# Fitting a nanobody to a thioesterase-like protein, one mutant at a time

Our target is a fluoroacetyl-CoA-specific thioesterase-like protein from Actinomycetota, and the sequence here may be just one domain of it. Enzymes of this kind cut the thioester bond of fluoroacetyl-CoA.

Target sequence: MTITVGLKASIDLTVSENDTAIALRSGEVPVLGTPRLASLFEEASVAAISNHLESGYTSVGMRIHLDHFAPSGVGTTITATAEVQEVDGRRITFRAQAKCIDNCNTNETVIGSAIIIRVLVDTERFLQRVD

The site is a mixed surface. Strands supply His65 to His68, Arg95 to Gln97 and Ser113 to Ile115; loops add Phe69, Glu108 and Val110, among others. So the binder meets greasy patches, both signs of charge, and exposed strand backbone.

The binder is a nanobody, numbered sequentially along its chain. Three loops, CDR1, CDR2 and CDR3, do most of the touching.

Starting design: EVQLVESGGGLVRAGGSLRLSCAASLRTLNFGTLGIGWFRQDPGKEREFVAAIFGIAGITSYPDSVKGRFTISKDNARNAVYLQMNNLKPEDTAVYYCAVKIPSPYGGGEYDYWGQGTQVTVSS

The two are predicted to dock like this:
């Protein structure tokens, strides 16, 4: 296993109409929905370790503790960065942040943060358990 | 809901250091989930963002004007936030305010609660 503390990746999102709370049915406002921010954080965490997985292994989400601090309108570009903070057996803990990088409406750019736990699993064994 | 009290201000010579503290009194909120920032302002001027620490992940943010000189930290057990200010310059002279941003699924994102401020004066 080659997953170590400090592995990281960033994923950009330009907020579209399909990413809004209205579109996701998670609220009544036309700004970035919290579920989309959650999935963006998970995308970054997957990307941070994807090239360091042993053959036949993947990771699955276990927990996300997300703090969403600021709204992001359609057309805003944000970047989510996830970094491996701890490795404890099969359990990998990430520290993640989201920052506005384009069309921002304030000097303060942090729009969200998260602690993410993913679990390494044997892909074939995991899928057999759902069948 | 939130009451904030700053302390630690004072007079210091250029090049010196000060440590500001912000004690929070909370009724129902979890201190660890908050966004907490420091801002500064001279009379008649716009308020300037100085430092912030966000959420359970503890993500920090600083403008270029203070990066490398100022450090924000928090103590969740004491409901306190600190601003360590090193290598102070006369232009750092201001009233410093701590402020709280509550994570909100309702589209908040503003600092909703503010302290009364503490004066920092940096002499040449």
């Amino acid at each position: 296993m080659t997953i170590t503390v400090g592995l990281k990746a960033s994923i950009d999102l330009t907020v579209s109409e399909n990413d809004t709370a209205i579109a996701l049915r998670s609220g009544e406002v036309p700004v970035l929905g919290t579920p989309r921010l959650a999935s963006l954080f998970e995308e970054a965490s997957v990307a941070a370790i994807s090239n360091h997985l042993e053959s036949g292994y993947t990771s699955v989400g276990m927990r996300i503790h997300l703090d969403h601090f600021a709204p992001s309108g359609v057309g805003t570009t944000i970047t989510a960065t996830a970094e491996v903070q701890e490795v404890d057996g099969r359990r990998i803990t990430f520290r993640a942040q989201a920052k506005c990088i384009d069309n921002c409406n304030t000097n303060e750019t942090v729009i969200g943060s998260a602690i993410i736990i993913r679990v390494l699993v044997d892909t074939e064994r995991f899928l057999q358990r759902v069948d | 809901e939130v009451q904030l009290v700053e302390s630690g201000g004072g007079l210091v010579r250029a090049g010196g250091s000060l440590r500001l503290s912000c004690a929070a009194s909370l009724r129902t909120l979890n201190f660890g989930t908050l966004g907490i920032g420091w801002f500064r302002q001279d009379p008649g001027k716009e308020r300037e963002f100085v430092a912030a620490i966000f959420g359970i992940a503890g993500i920090t943010s600083y403008p270029d004007s203070v990066k490398g000189r100022f450090t924000i930290s928090k103590d969740n057990a004491r409901n306190a936030v600190y601003l360590q200010m090193n290598n102070l310059k006369p232009e750092d002279t201001a009233v410093y305010y701590c402020a709280v941003k509550i994570p909100s699924p309702y589209g908040g994102g503003e600092y909703d609660y503010w302290g009364q401020g503490t004066q920092v004066t940096v002499s040449s």

In this starting model, CDR2 and CDR3 carry the interface. Everything said here about structure or binding comes from computation; none of it has been measured at the bench. Each mutant is built from the best design so far and compared with it.

## Phenylalanine 54 to glutamine, glycine 55 to lysine

Both mutations sit in CDR2. The binder's Phe54 packs against the target's Phe69, Glu108 and Val110, while Gly55 only grazes Asp67, Phe69 and Ser113. This mutant is predicted to weaken binding severely, and the best design so far stays. The model finds no placement it trusts, so there are no new contacts to read. Glutamine has no aromatic ring to offer Phe69, which may be part of the trouble, but lysine 55 could matter just as much.

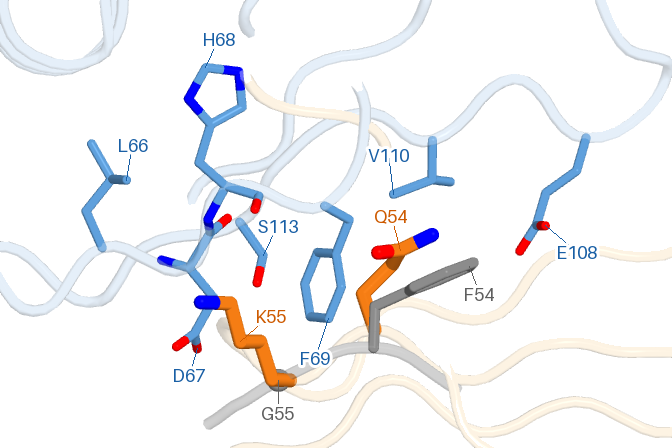
Phenylalanine 54 to glutamine and glycine 55 to lysine, laid onto the earlier design's pose, with old side chains gray, new ones orange and target residues such as Phe69, Glu108 and Val110 blue. Dashes in these pictures mark polar contacts in a single prediction; some don't hold up in repeat predictions, and the text doesn't count them.

## Isoleucine 56 to aspartate, serine 104 to phenylalanine

In CDR2, Ile56 rests its side chain on the target's His65 and hydrogen-bonds through its backbone to Asp67. In CDR3, Ser104 pairs backbone to backbone with His68. With both mutated, computed binding goes down a long way, and the mutant is dropped. Again the model cannot settle the complex. Aspartate 56 would bring a negative charge close to the target's own Asp67, a likely source of repulsion, though the bulky phenylalanine is not cleared.

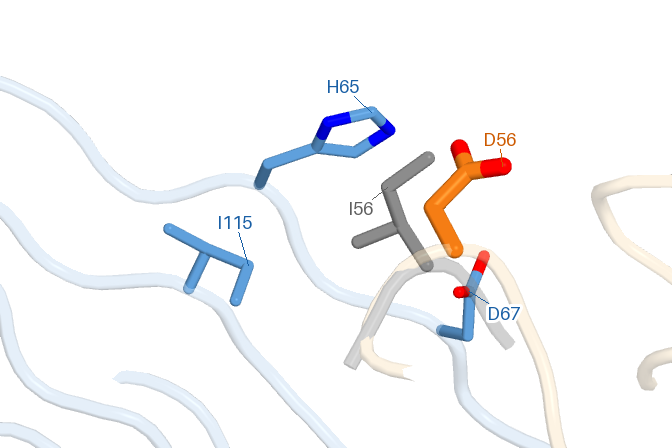
Isoleucine 56 to aspartate, shown with target residues His65, Asp67 and Ile115.

## Glycine 35 to alanine, phenylalanine 54 to tyrosine, glycine 108 to arginine

Gly35, in CDR1, just reaches Phe69. Phe54 has the packing we have already met, and Gly108, in CDR3, skims Pro71. Computed binding goes up, and this mutant becomes the best design so far.

Tyr54 keeps the packing on Phe69, Glu108 and Val110, adds a hydrogen bond to Glu108, and now bonds through its backbone to Ser113. Ala35 packs on Phe69, and the unchanged Ile59 picks up Ala96. Arg108 still hardly meets Pro71. The tyrosine hydroxyl beside an acidic residue is an appealing explanation, but the three mutations are not separated.

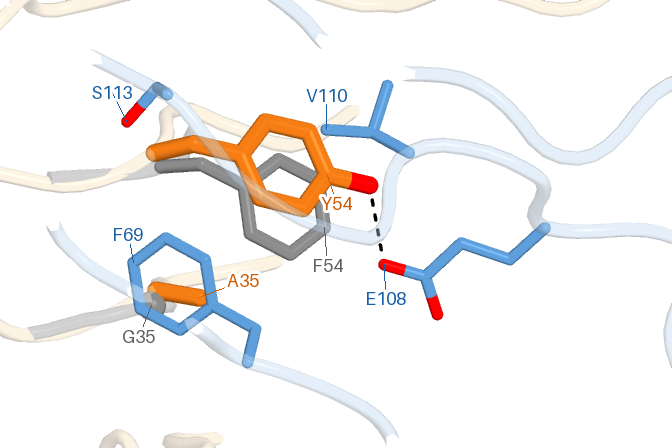
Phenylalanine 54 to tyrosine and glycine 35 to alanine, with target residues Phe69, Glu108, Val110 and Ser113.

## Leucine 34 to glutamate, glycine 55 to arginine, isoleucine 56 to alanine

Leu34, in CDR1, lightly touches Phe69. Gly55 and Ile56 sit as before, the first near Asp67, Phe69 and Ser113, the second on His65 with its backbone bonded to Asp67. The mutant is predicted to weaken binding drastically and goes no further. No reliable pose emerges. Alanine 56 has less greasy surface than isoleucine, which may cost something, yet any of the three could be to blame.

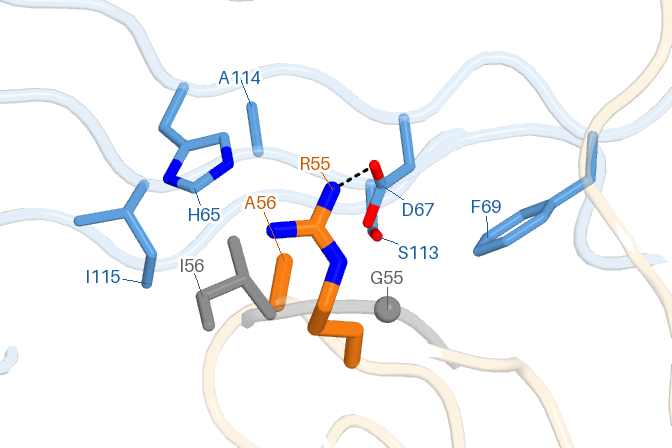
Isoleucine 56 to alanine and glycine 55 to arginine, near target residues His65, Asp67, Phe69 and Ile115.

## Glycine 58 to alanine, isoleucine 59 to leucine, glycine 107 to lysine

Gly58 gives a backbone hydrogen bond to the target's Arg95. Its neighbor Ile59 packs across Arg95, Ala96, Gln97 and Ser113, and Gly107, in CDR3, brushes Pro71. Here too the computed loss of binding is large, and the best design so far is unchanged. The model offers no dependable complex, so the contacts cannot say which mutation does the damage.

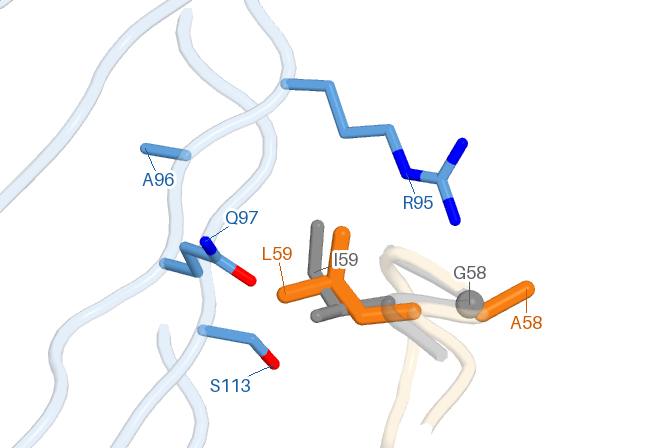
Isoleucine 59 to leucine and glycine 58 to alanine, with target residues Arg95, Ala96, Gln97 and Ser113.

## Alanine 52 to valine, tyrosine 54 to valine, serine 61 to tyrosine

All three lie in CDR2. Ala52 makes slight contact with Glu108, and Ser61 with Val110. Tyr54 does much more: it packs on Phe69, Glu108 and Val110 and bonds to Glu108 and Ser113. Computed binding falls far below that of the best design so far, which stays in place. Once more there is no trustworthy pose. Valine has neither tyrosine's ring nor its hydroxyl, so position 54 is a reasonable suspect, though not a proven one.

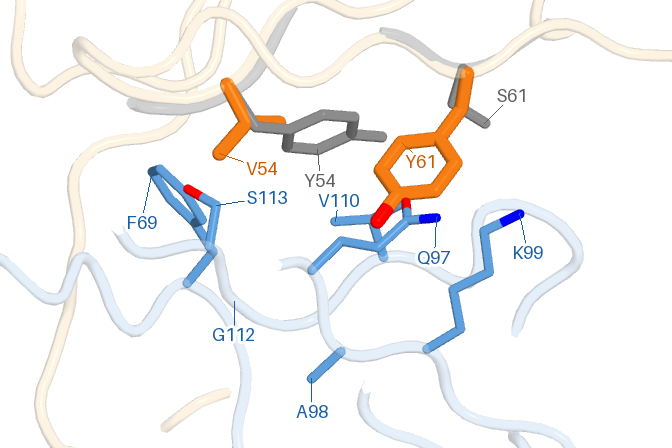
Tyrosine 54 to valine and serine 61 to tyrosine, laid onto the earlier design's pose, near target residues Phe69, Lys99, Val110 and Ser113.

## Glycine 55 to aspartate, threonine 60 to isoleucine

Gly55 lies lightly against Asp67, Phe69 and Ser113; Thr60 just meets Arg95. This mutant is predicted to weaken binding badly, and it is set aside. This time there is a pose to inspect. Neither new residue holds a lasting contact, and the neighbors suffer: Tyr54 loses its backbone bond to Ser113, Ile56 its backbone bond to Asp67, and Ala57 its packing on Ala114. A new touch from the framework's Phe49 to Asn107 does not make up for that. Perhaps there is little room for a side chain at position 55.

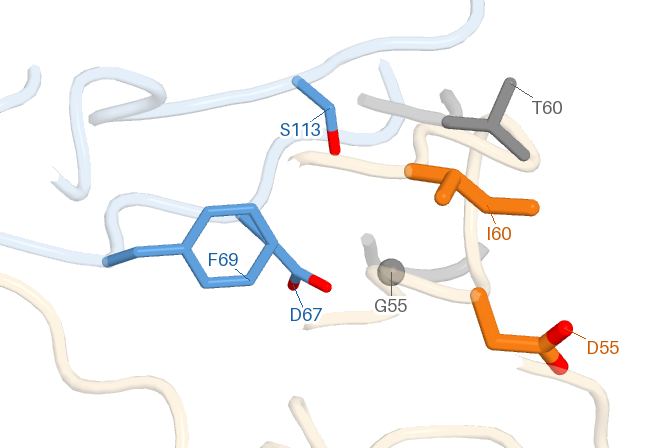
Glycine 55 to aspartate and threonine 60 to isoleucine, with target residues Asp67, Phe69 and Ser113.

## Leucine 34 to proline, serine 61 to phenylalanine, serine 104 to glycine

Leu34 has its faint contact with Phe69, Ser61 its faint contact with Val110, and Ser104 its backbone pairing with His68. Computed binding goes down, clearly but less steeply than in the last mutant, and the best design so far holds.

Phe61 gains packing on Lys99, Glu108 and Val110, and Gly104 keeps the pairing with His68. Elsewhere, Tyr54 loses its backbone bond to Ser113, and Ala57 and Ile59 each lose some packing. The new aromatic contact may come at the expense of the rest of CDR2.

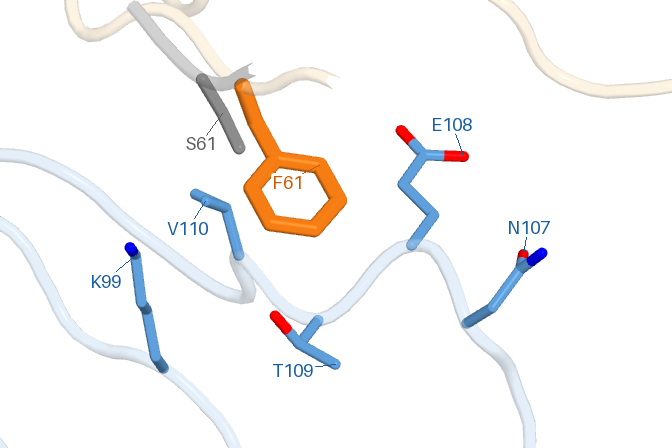
Serine 61 to phenylalanine, with target residues Lys99, Glu108 and Val110.

## Isoleucine 56 to leucine, lysine 101 to leucine, tyrosine 111 to isoleucine

Ile56 covers His65 and bonds to Asp67 through its backbone. In CDR3, Lys101 packs on Phe69 and forms a salt bridge with Glu108, while Tyr111 packs on that same glutamate and hydrogen-bonds to it. The mutant is predicted to weaken binding very strongly, so nothing carries forward. No firm pose is found. Leucine 101 and isoleucine 111 remove a charged and a polar partner from Glu108, which probably hurts, although the mutations are not tested apart.

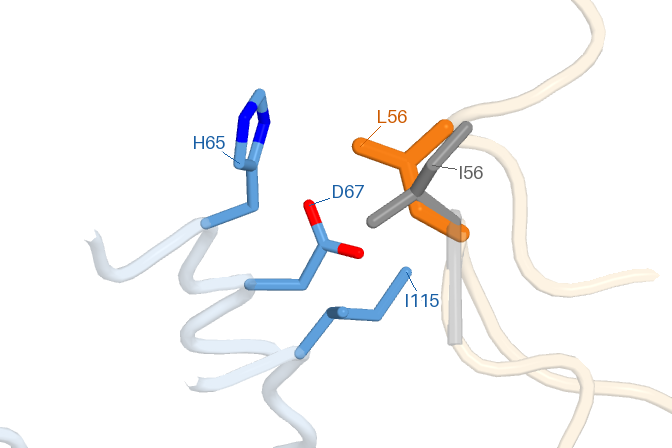
Isoleucine 56 to leucine, with target residues His65, Asp67 and Ile115.

## Isoleucine 59 to leucine, serine 61 to glycine, glycine 107 to proline

Ile59 spreads over Arg95, Ala96, Gln97 and Ser113. Ser61 and Gly107 contribute only marginal contacts, to Val110 and Pro71. Computed binding goes down, and the mutant is not kept.

Leu59 holds on to Arg95 and Gln97 but drops Ala96 and Ser113, and Ala57 loses Ala114. Lys101 gains a hydrogen bond to the backbone of Phe69, and Phe49 reaches Asn107. Leucine's differently branched side chain may simply fit this strand less well.

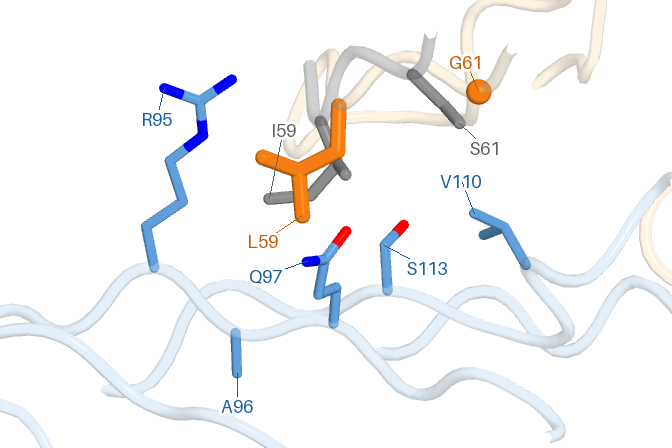
Isoleucine 59 to leucine and serine 61 to glycine, with target residues Arg95, Ala96, Gln97, Val110 and Ser113.

## Tyrosine 54 to phenylalanine, glycine 55 to methionine, serine 104 to glycine

Tyr54 has its packing and its bonds to Glu108 and Ser113, Gly55 its light touches, and Ser104 its backbone pairing with His68. Computed binding drops steeply, leaving the best design so far as it was. The complex is not modelled with any confidence. Glycine 104 kept its pairing in an earlier mutant, so suspicion leans toward positions 54 and 55, where methionine adds bulk.

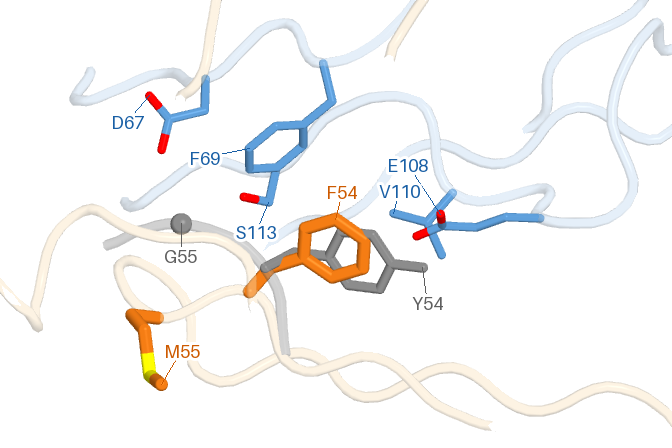
Tyrosine 54 to phenylalanine and glycine 55 to methionine, with target residues Asp67, Phe69, Glu108 and Ser113.

## Tyrosine 54 to phenylalanine, proline 105 to alanine

The first mutation removes only the hydroxyl of Tyr54, the group that bonds to Glu108. The second is in CDR3, where Pro105 packs on the target's His68. The pair is predicted to weaken binding, and the best design so far remains.

Phe54 still packs on Phe69, Glu108 and Val110, but both hydrogen bonds of position 54 are gone. Ala105 still rests on His68, while Ile59 loses Ala96 and Ser113. The missing polar contact with Glu108 is the likeliest reason.

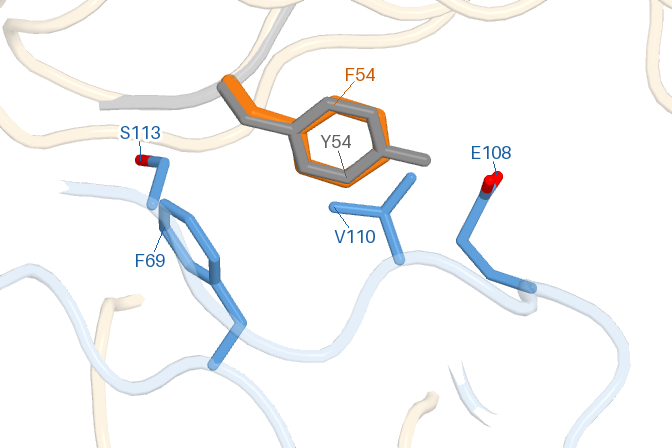
Tyrosine 54 to phenylalanine, with target residues Phe69, Glu108, Val110 and Ser113.

## Alanine 57 to threonine, tyrosine 106 to glutamate, aspartate 112 to glutamine

Ala57 bonds through its backbone to Arg95 and packs on Ser113, Ala114 and Ile115. Tyr106 and Asp112, both in CDR3, have no stable contact with the target. Computed binding goes down, and the mutant is passed over.

Yet it gains a good deal. Thr57 adds a hydrogen bond to Ser113, and Glu106 bonds to Thr34 and packs on Ala21, Val29 and Val31. The price appears in CDR2, where Tyr54 no longer packs on Glu108 and the backbone bonds to Ser113 and Asp67 vanish. Those losses may outweigh the gains.

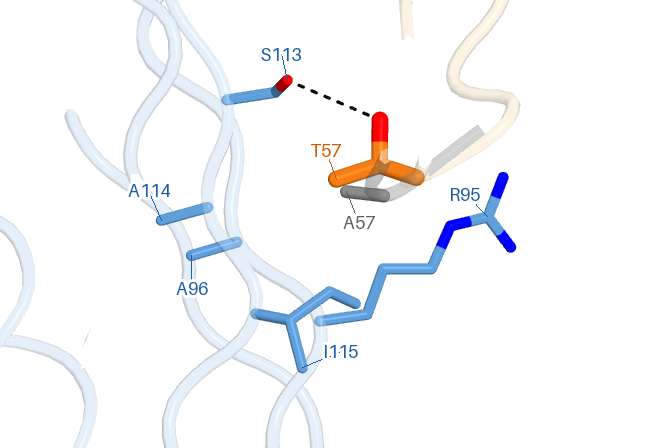
Alanine 57 to threonine, with target residues Arg95, Ser113, Ala114 and Ile115.

## Threonine 33 to isoleucine, tyrosine 106 to aspartate, glycine 107 to leucine

Thr33, in CDR1, passes close to His65, Asp67 and Phe69 without real packing. Tyr106 has no steady partner, and Gly107 merely skirts Pro71. The mutant is predicted to weaken binding and is not adopted. Leu107 now packs on His68 and Pro71, Ile33 touches what threonine touched, and Asp106 finds nothing. No contact is recorded as lost, so the contacts do not explain the decline.

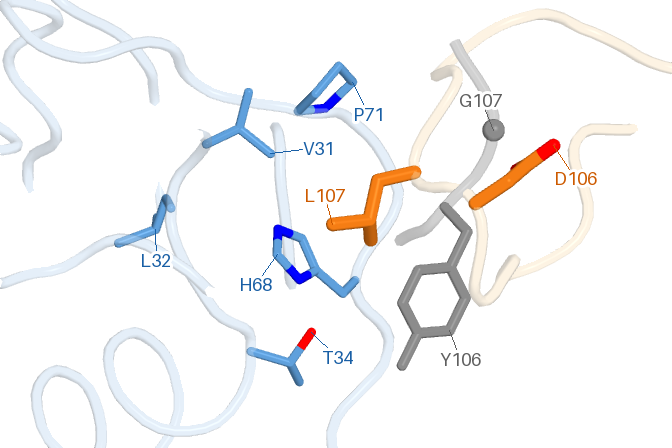
Glycine 107 to leucine and tyrosine 106 to aspartate, the old binder laid onto the new pose, near target residues Val31, Thr34, His68 and Pro71.

## Isoleucine 56 to asparagine, glycine 58 to glutamate

Ile56 sits on His65, its backbone bonded to Asp67; Gly58 bonds through its backbone to Arg95. Computed binding goes down, and the best design so far stands. On paper the mutant looks fine: both backbone bonds survive, and Asn56 even adds a hydrogen bond to His65. Asparagine is less greasy than isoleucine, which may matter here, but the contacts alone do not settle it.

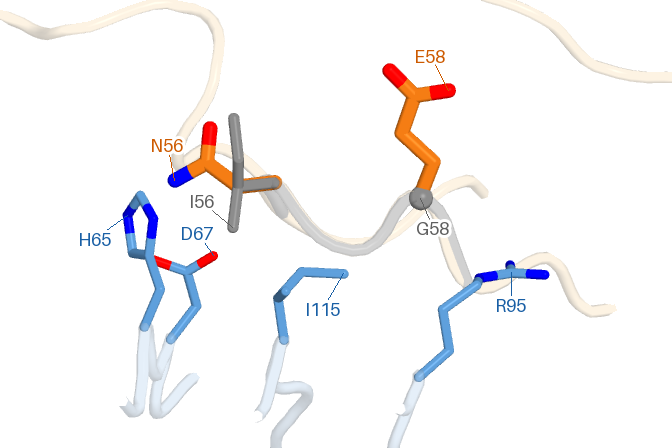
Isoleucine 56 to asparagine and glycine 58 to glutamate, with target residues His65, Asp67, Arg95 and Ile115.

## Alanine 52 to proline, glycine 107 to arginine, tyrosine 111 to tryptophan

Ala52 barely meets Glu108, and Gly107 barely meets Pro71. Tyr111 both packs on Glu108 and hydrogen-bonds to it. The predicted loss of binding is large, and the mutant is discarded.

Trp111 scarcely contacts Glu108, and its hydrogen bond is gone. Tyr54 also loses its packing on Glu108 and its backbone bond to Ser113, while Lys101 now packs on that glutamate. A weaker hold on Glu108 is a plausible cause, with proline 52 a possible accomplice.

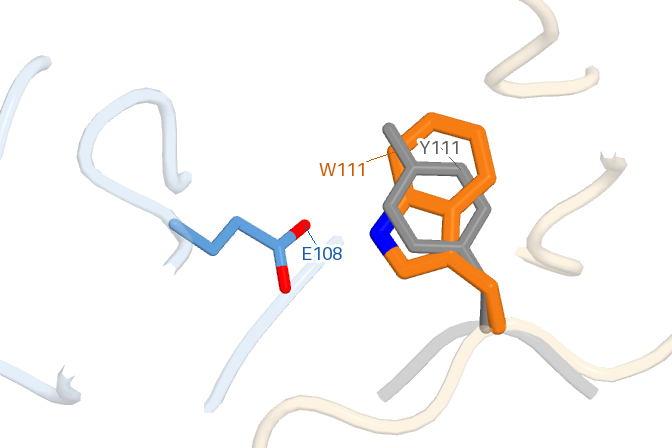
Tyrosine 111 to tryptophan, with target residue Glu108.

## Threonine 33 to arginine, proline 105 to alanine

Thr33 is near His65, Asp67 and Phe69 but engages none of them firmly. Pro105 packs on His68. Computed binding goes up, and this mutant becomes the best design so far.

Arg33 forms a salt bridge with the target's Asp67 and a hydrogen bond to the backbone of Leu66. Ala105 bonds through its backbone to Thr34 and His68, and Tyr106 now bonds to the backbone of Ser26. Opposite charges meeting at Asp67 offer a natural reason, though alanine 105 may share the credit.

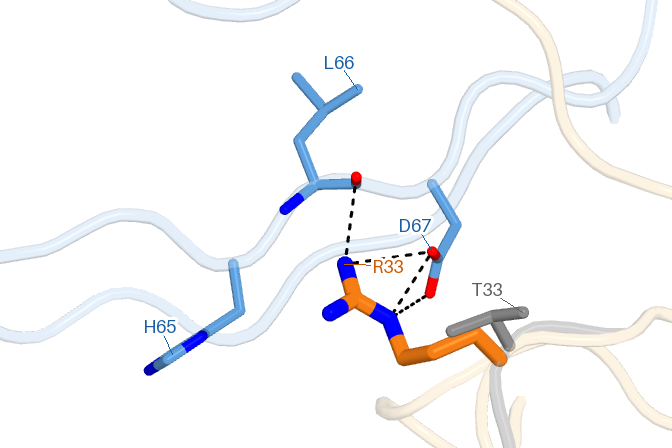
Threonine 33 to arginine, with target residues His65, Leu66 and Asp67.

## Isoleucine 56 to leucine, serine 104 to glycine, glycine 107 to serine

Ile56 and Ser104 keep their familiar roles, on His65 and Asp67 and on the backbone of His68. Gly107 lightly touches His68, Phe69, Ala70 and Pro71. Computed binding is essentially unchanged, so the best design so far is retained. Leu56 packs on His65 and adds Ile115, its backbone bond to Asp67 intact. Gly104 keeps its pairing, and Ser107 still grazes Phe69 and Pro71. Swapping one greasy side chain for another fits so small an effect.

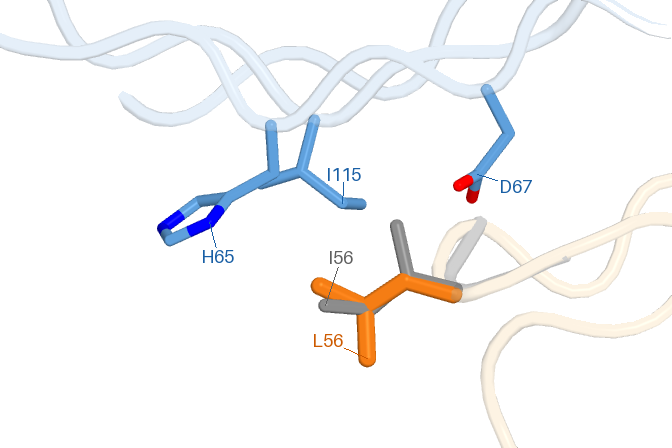
Isoleucine 56 to leucine, with target residues His65, Asp67 and Ile115.

## The design that stands at the end

The overall best is the mutant that brought in arginine 33 and alanine 105, on top of alanine 35, tyrosine 54 and arginine 108. It is predicted to bind far more strongly than the starting design, and its modelled interface carries moderate confidence.

Final design: EVQLVESGGGLVRAGGSLRLSCAASLRTLNFGRLAIGWFRQDPGKEREFVAAIYGIAGITSYPDSVKGRFTISKDNARNAVYLQMNNLKPEDTAVYYCAVKIPSAYGRGEYDYWGQGTQVTVSS

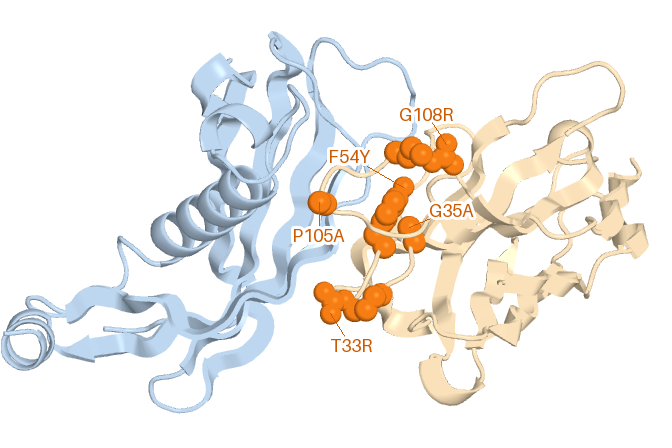
The whole final complex, with the target pale blue, the binder pale orange, and the side chains that differ from the start as orange spheres.

## What this target wants from a binder

The predictions favor a binder that satisfies Glu108 while covering Phe69. Position 54 wants an aromatic ring with a hydroxyl: tyrosine comes out ahead, and glutamine, valine and phenylalanine all appear in weaker mutants. Lysine 101 and tyrosine 111 complete the hold on Glu108. Replacing them with greasy residues, or tyrosine 111 with tryptophan, goes with large predicted losses, always in company.

At Asp67, a positive charge from position 33 looks helpful. Isoleucine there does not, though it too was tested alongside other mutations. Position 56 seems to want a greasy side chain. Leucine is tolerated in one combination, whereas aspartate, alanine and asparagine all sit in weaker mutants.

The middle of CDR2 works largely through its backbone, at 57 and 58 against Arg95, so it is best left alone. Glycine 55 deserves particular respect: lysine, arginine, aspartate and methionine there each accompany a large predicted loss. Isoleucine 59 looks better than leucine against the strand at Arg95 to Gln97.

In CDR3, position 104 matters for its backbone pairing with His68, which glycine preserves. Alanine suits position 105 in the final design, and tyrosine 106 is worth keeping over an acidic residue. At 107, glycine or serine is safer than anything larger.

The broader lesson is that a new contact is not a gain in itself. Several mutants here add packing or hydrogen bonds and are still predicted to bind less well, often when CDR2 loses its grip elsewhere.